The problem with this site is that its hydrophobic side chains lie among aspartates and glutamates, and covering the greasy parts risks stripping water from the charges beside them. The target is a bacterial DUF3791 domain-containing protein, the surface in question is mostly helical, and the binder is a nanobody.

Target: MDKKLIRYTVACVNEFAANKSLTEKQAFYYLCNHGAMDFLVEFYDVEHTLSFEDAINDLTLVSQQNGGKIQ

Starting nanobody: QVQLQESGGGLVQAGGSLRLSCAASGYSISTYNMGWYRQAPGKEREFVAAIATNGDTAYADSVKGRFTISRDNAKNTVYLQMNSLKPEDTAVYYCAALRGFISPADYWGQGTQVTVSS

The predicted pose of the binder on its target:
Amino acid sequence: MDKKLIRYTVACVNEFAANKSLTEKQAFYYLCNHGAMDFLVEFYDVEHTLSFEDAINDLTLVSQQNGGKIQ
Amino acid sequence: QVQLQESGGGLVQAGGSLRLSCAASGYSISTYNMGWYRQAPGKEREFVAAIATNGDTAYADSVKGRFTISRDNAKNTVYLQMNSLKPEDTAVYYCAALRGFISPADYWGQGTQVTVSS
Repeated sequence: MDKKLIRYTVACVNEFAANKSLTEKQAFYYLCNHGAMDFLVEFYDVEHTLSFEDAINDLTLVSQQNGGKIQ
Repeated sequence: QVQLQESGGGLVQAGGSLRLSCAASGYSISTYNMGWYRQAPGKEREFVAAIATNGDTAYADSVKGRFTISRDNAKNTVYLQMNSLKPEDTAVYYCAALRGFISPADYWGQGTQVTVSS
């Protein structure tokens, strides 16, 4: 079932939003627009084993590689 | 003391291949995600490839299909097979222990130079 994937992606969006001082909507669009949501879905098996701090660092880096400006 | 030592760099013509090695000491790579970064002159260090403890791999878009990362836990070594090399692949290549899947930790090698002539 994809329930665990969906719950994890929502949690990562919320944690990214909190970490970067964004609304959850802003974080969702930002991550989607810079390929980070696709990365999170593709690599769920690795990412969900990480702390949220480490997962957020991965999402930040993926986003920056695709033109994102948030640090 | 964690140490990473890269080798296998050199000069190669475009279209050629190189295999980089990264020998680790002071810890076991079996418990870390491992990766390669590269830095061309005047540019920021950029992600190239990662391999997780579970064997999953990730690649930068610019190298997908041409580069392959692998690990040999028994030899405590990570490899980067680089095929179909292009001049834009010219850089110093660094092995890194990763904190996330692709995000680097504080442990880097000294780097190995790869130069691809056109």

The structures, and every verdict on whether a change helps binding, are computed rather than measured. Numbering is sequential along each chain, with no antibody scheme applied. Each mutant is made from and compared with the incumbent, meaning the best design so far.

The first mutant is N54Y+T57Y+I102R. In CDR2, N54 only grazes target D45 and V46, as T57 does target F43. In CDR3, I102 rests against target F39, D58 and L61, and its backbone hydrogen-bonds to D58. Following these changes, predicted binding is greatly reduced, and no reliable pose emerges. Putting a charge against F39 and L61 is a plausible cause, though the two tyrosines could share the blame.

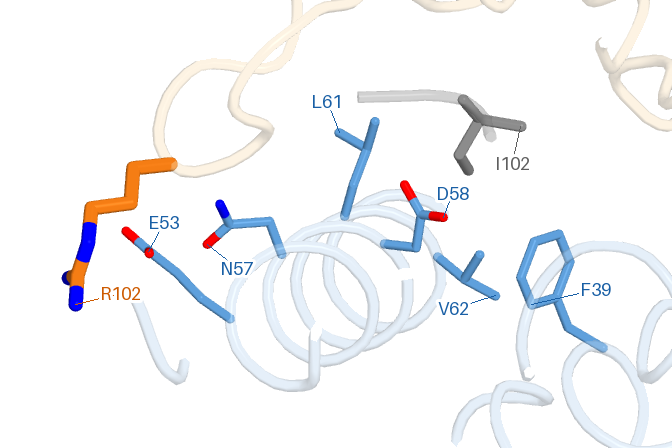
I102R laid onto the earlier design's pose, with the old side chain gray, the new one orange, and target residues including F39, D58 and L61 blue. These views use one predicted model apiece and draw its polar contacts as dashes; the description keeps to bonds found in a majority of the models.

R99Y replaces a CDR3 arginine that forms a salt bridge with target D54. With this change, the nanobody is expected to bind far less strongly. The tyrosine makes only glancing contact with target L50 and D54, so it probably gives up a charge pair without gaining useful packing in return.

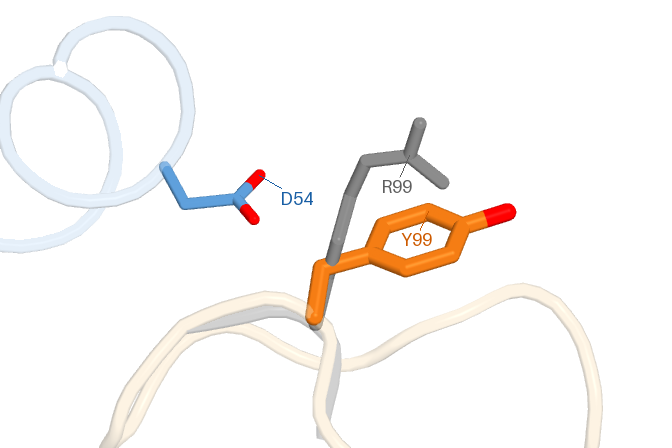
R99Y beside target D54.

N54D+D56T+F101Y alters two loops. Binder N54 is at the fringe of the interface, while D56 leans on target V46, close to the like charge of D45. Binder F101 lies against target F39, F43 and V46, with a backbone hydrogen bond to D58. This mutant's modelled affinity appears far lower than the incumbent's. It cannot be placed with confidence, but I would suspect the added hydroxyl in a hydrophobic patch, or the new carboxylate near target D45.

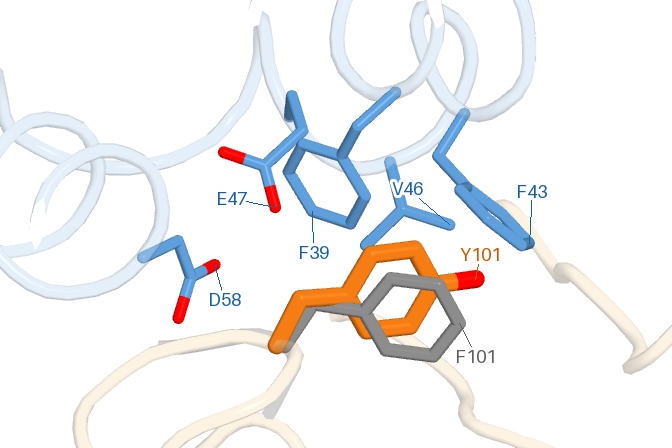
F101Y among target F39, F43, V46, E47 and D58.

G100N adds a side chain to a CDR3 glycine that skims target L50, D54 and D58. After this change, computed binding drops sharply, leaving no trustworthy pose. Light contact need not mean spare room: glycine may allow a close approach or a backbone conformation that larger residues cannot match.

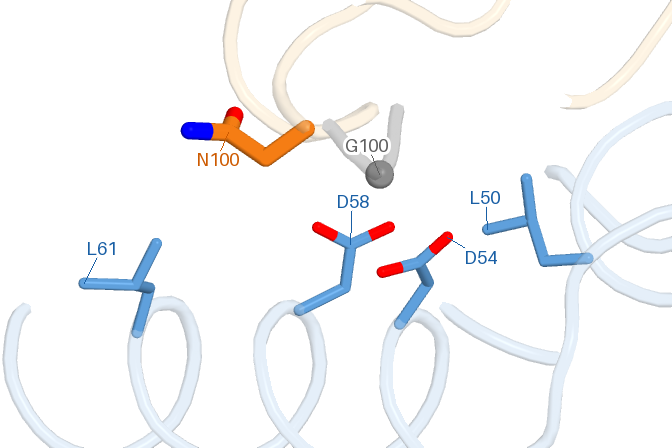
G100N with target L50, D54, D58 and L61.

In N33F+D56E+F101N, the CDR1 residue N33 starts out brushing target V46 and L50. Binder D56 is beside target D45 and V46, and F101 covers the target's F39/F43/V46 patch. Edited this way, the binder is predicted to hold the target much less strongly. There is no dependable pose to inspect. Losing the phenyl ring is a likely cost, and glutamate keeps the negative charge near D45, but the effects cannot be separated.

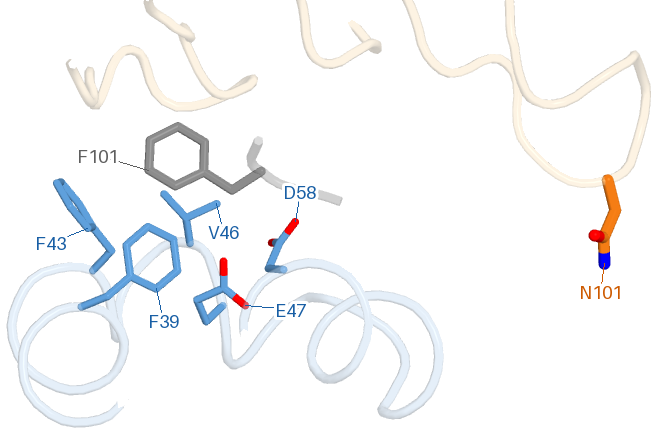
F101N laid onto the earlier design's pose, near target F39, F43 and V46.

S103N changes a CDR3 serine that sits against target N57 and hydrogen-bonds with both N57 and D58. The mutant's predicted affinity is far below the incumbent's. Asparagine retains only a backbone hydrogen bond to D58. My reading is that the larger side chain fits poorly so close to the helix, and gains nothing to offset the lost bonds.

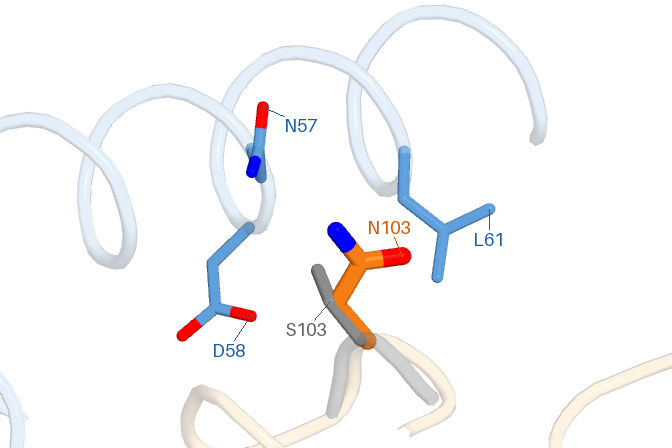
S103N next to target N57, D58 and L61.

N54W puts a large ring where asparagine scarcely reaches target D45 and V46. Following N54W, modelled binding is much reduced. The tryptophan does lie against V46, and packing on target N57 passes from binder S103 to P104. That hints at a disturbance reaching CDR3, but the contacts do not really explain so large a loss.

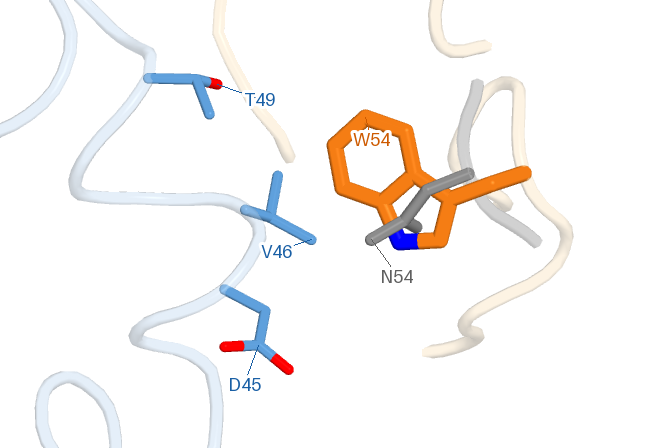
N54W with target D45, V46 and T49.

R99H+G100H+F101Y rewrites a stretch of CDR3: the arginine paired with target D54, the glycine near target L50, and the phenylalanine on the hydrophobic patch. With these changes, the nanobody is expected to bind far more weakly, and its placement is uncertain. Histidine is mostly uncharged at neutral pH, so the salt bridge is probably lost, though either neighboring change could also hurt.

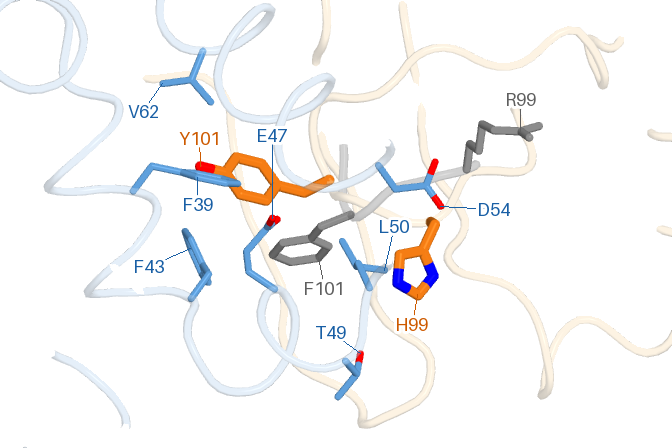
F101Y and R99H laid onto the earlier design's pose, with target residues including F39, F43, L50 and D54.

D56R, still made on the starting design, reverses the charge of the aspartate that touches target V46 and sits near D45. Its computed affinity is higher than the incumbent's, so D56R is carried forward. The arginine forms a salt bridge with target D45, hydrogen-bonds to the backbone of E42, and lies along F43, D45 and V46. It likely suits this mixed surface because its tip turns repulsion into attraction while its long stem covers nonpolar atoms.

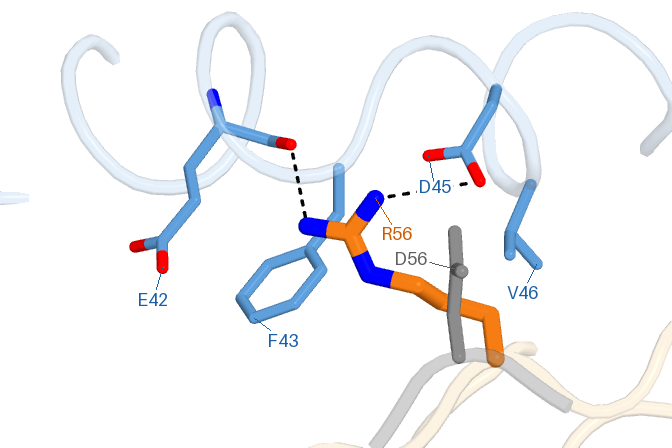
D56R with target E42, F43, D45 and V46.

A52P replaces a CDR2 alanine that rests on target V46. After this change, predicted binding is greatly weakened. Proline makes no consistent target contact, although new contacts appear elsewhere, from binder F47, R99 and F101 to target Q65, D54 and E47 respectively. With its constrained backbone and missing amide hydrogen, proline may distort CDR2 at a cost those gains cannot repay.

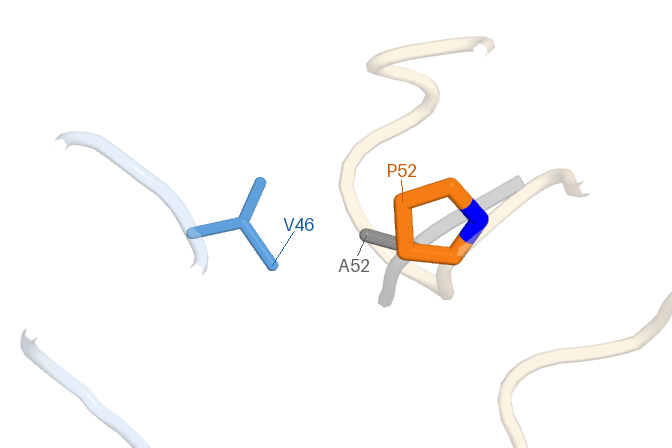
A52P beside target V46.

R56K+G100N+F101L changes the arginine paired with target D45, the glycine skimming target L50, D54 and D58, and the phenylalanine, which in this incumbent lies on target F43 and V46. So edited, the binder is predicted to bind much less strongly, and no convincing pose is found. G100N was already damaging alone in the starting design, so this says little about lysine or leucine individually.

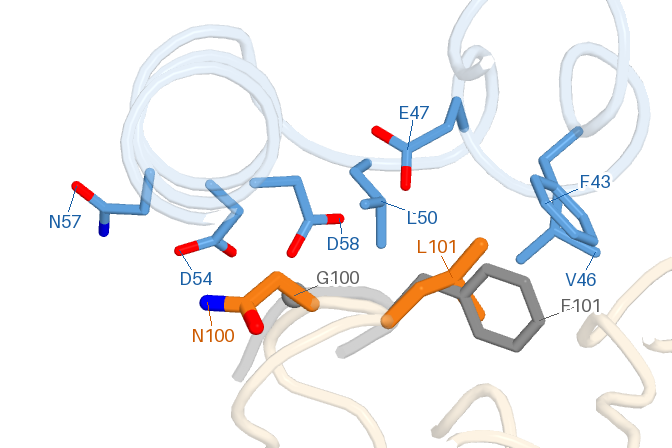
F101L and G100N with target residues including F43, V46, L50 and D58.

R56F swaps an aromatic ring for the arginine that engages target E42, F43, D45 and V46. Compared with the incumbent's, its modelled affinity looks far lower. The ring still touches D45 and V46, but the salt bridge, the hydrogen bond to E42 and the F43 contact are gone. Bulk alone apparently cannot stand in for arginine's polar interactions.

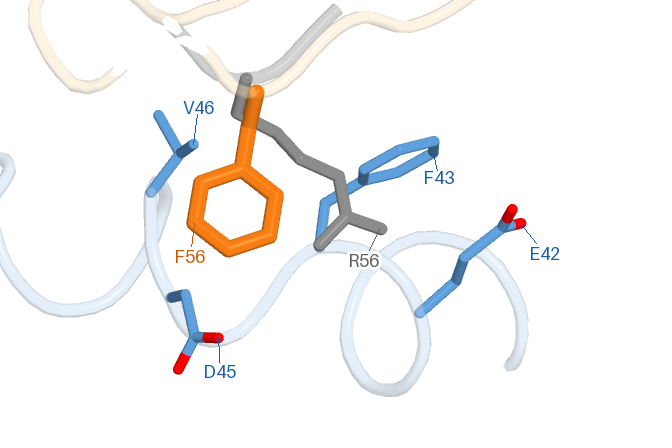
R56F with target E42, F43, D45 and V46.

A58L+I102L+S103G involves an alanine touching target F43, the isoleucine against target F39, D58 and L61, and the serine bonded to target N57 and D58. Following these changes, predicted binding is enhanced, and all three join D56R in the incumbent. Binder L58 reaches target F39 as well as F43, L102 keeps the isoleucine's contacts and adds target V62, and G103 makes a backbone hydrogen bond to target N57. Elsewhere, binder N54 gains a hydrogen bond to target D45, while R99 and P104 settle against target D54 and N57 respectively.

Fuller hydrophobic coverage is a reasonable explanation, but no single change can take the credit. Glycine loses the serine hydroxyl just as asparagine did, which suggests that small size may matter more at binder position 103 than the hydroxyl does.

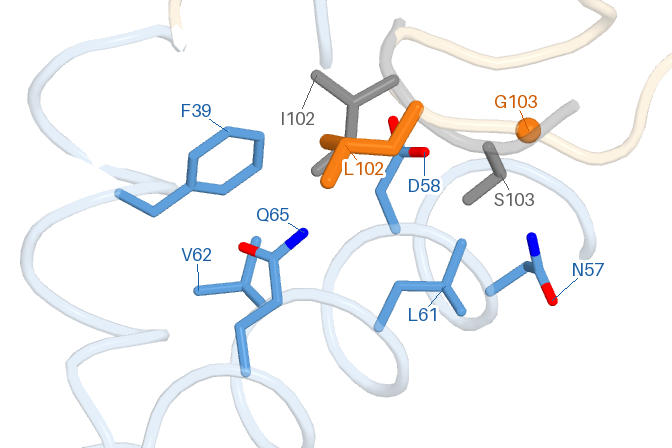
I102L and S103G with target residues including F39, N57, D58, L61 and V62.

L58F changes the new leucine, which lies on target F39 and F43. With phenylalanine there, the nanobody is expected to bind more strongly, and this becomes the incumbent. The ring keeps both contacts and extends to target V62. Binder F47 picks up target L61, while L102 loses target V62 and P104 loses target N57. A broad aromatic face probably fills the space beside the target's two phenylalanines better than leucine does.

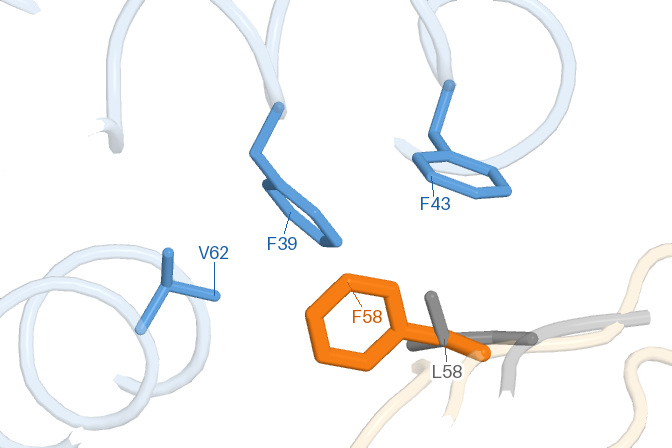
L58F with target F39, F43 and V62.

L102K puts lysine in place of the leucine that contacts target F39, D58 and L61. This mutant's computed affinity is much lower than the incumbent's, with no credible pose. Although D58 offers an opposite charge, the position seems to be mainly hydrophobic, making lysine costly to bury. The earlier mutant containing I102R fits that reading.

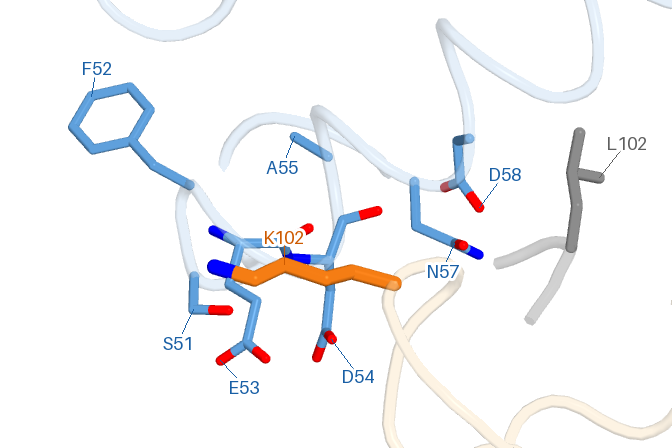
L102K laid onto the earlier design's pose, with target residues including E53, D54, N57 and D58.

F101W enlarges the ring of the residue that covers target F39, F43 and V46 and bonds through its backbone to D58. Following F101W, predicted binding falls steeply. The pose shifts, and tryptophan keeps F39 and V46 but loses F43 and the D58 bond. Binder R56 also loses its hydrogen bond to target E42, and R99 its packing against target D54. The indole is probably too large to fit without displacing both loops.

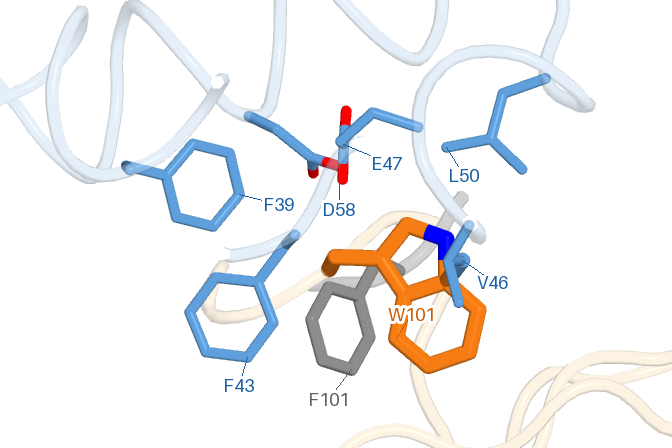
F101W among target residues including F39, F43, V46 and D58.

The best design overall is therefore D56R+A58F+I102L+S103G. It is predicted to bind far better than the starting nanobody, and its interface is modelled with confidence.

Its sequence: QVQLQESGGGLVQAGGSLRLSCAASGYSISTYNMGWYRQAPGKEREFVAAIATNGRTFYADSVKGRFTISRDNAKNTVYLQMNSLKPEDTAVYYCAALRGFLGPADYWGQGTQVTVSS

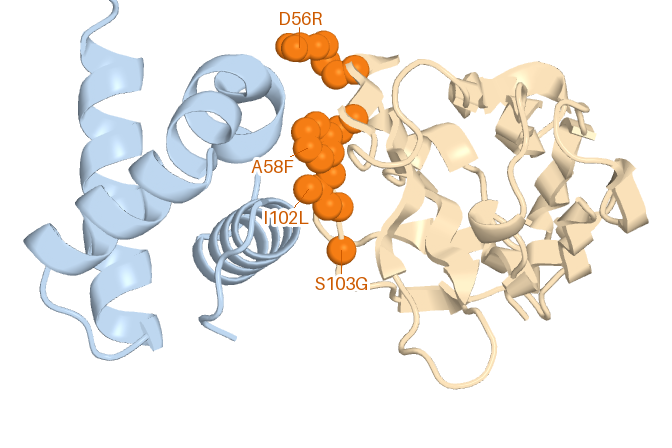
The whole final complex, with the target pale blue, the binder pale orange, and side chains that differ from the start as orange spheres.

For this target, the predictions favor a closely fitted hydrophobic center with positive charges at its edges. Binder F58, F101 and L102 form that center, together covering target F39, F43, V46, L61 and V62, with support from binder A52 and the framework residue F47. Phenylalanine is the preferred side chain among those tried at 58 and 101, and position 102 suits an aliphatic one. At the edges, binder R56 pairs with target D45, and R99 with target E53 and D54. Small residues at binder 100 and 103 appear to keep CDR3 close enough for backbone hydrogen bonds to target N57 and D58.

The predictions argue against an acid at binder position 56, an aromatic replacement for either arginine, and a positive charge at 102. They also disfavor proline at 52, asparagine at 100 or 103, and tryptophan at 54 or 101. Added bulk is favored at binder position 58, where there seems to be uncovered hydrophobic surface to receive it.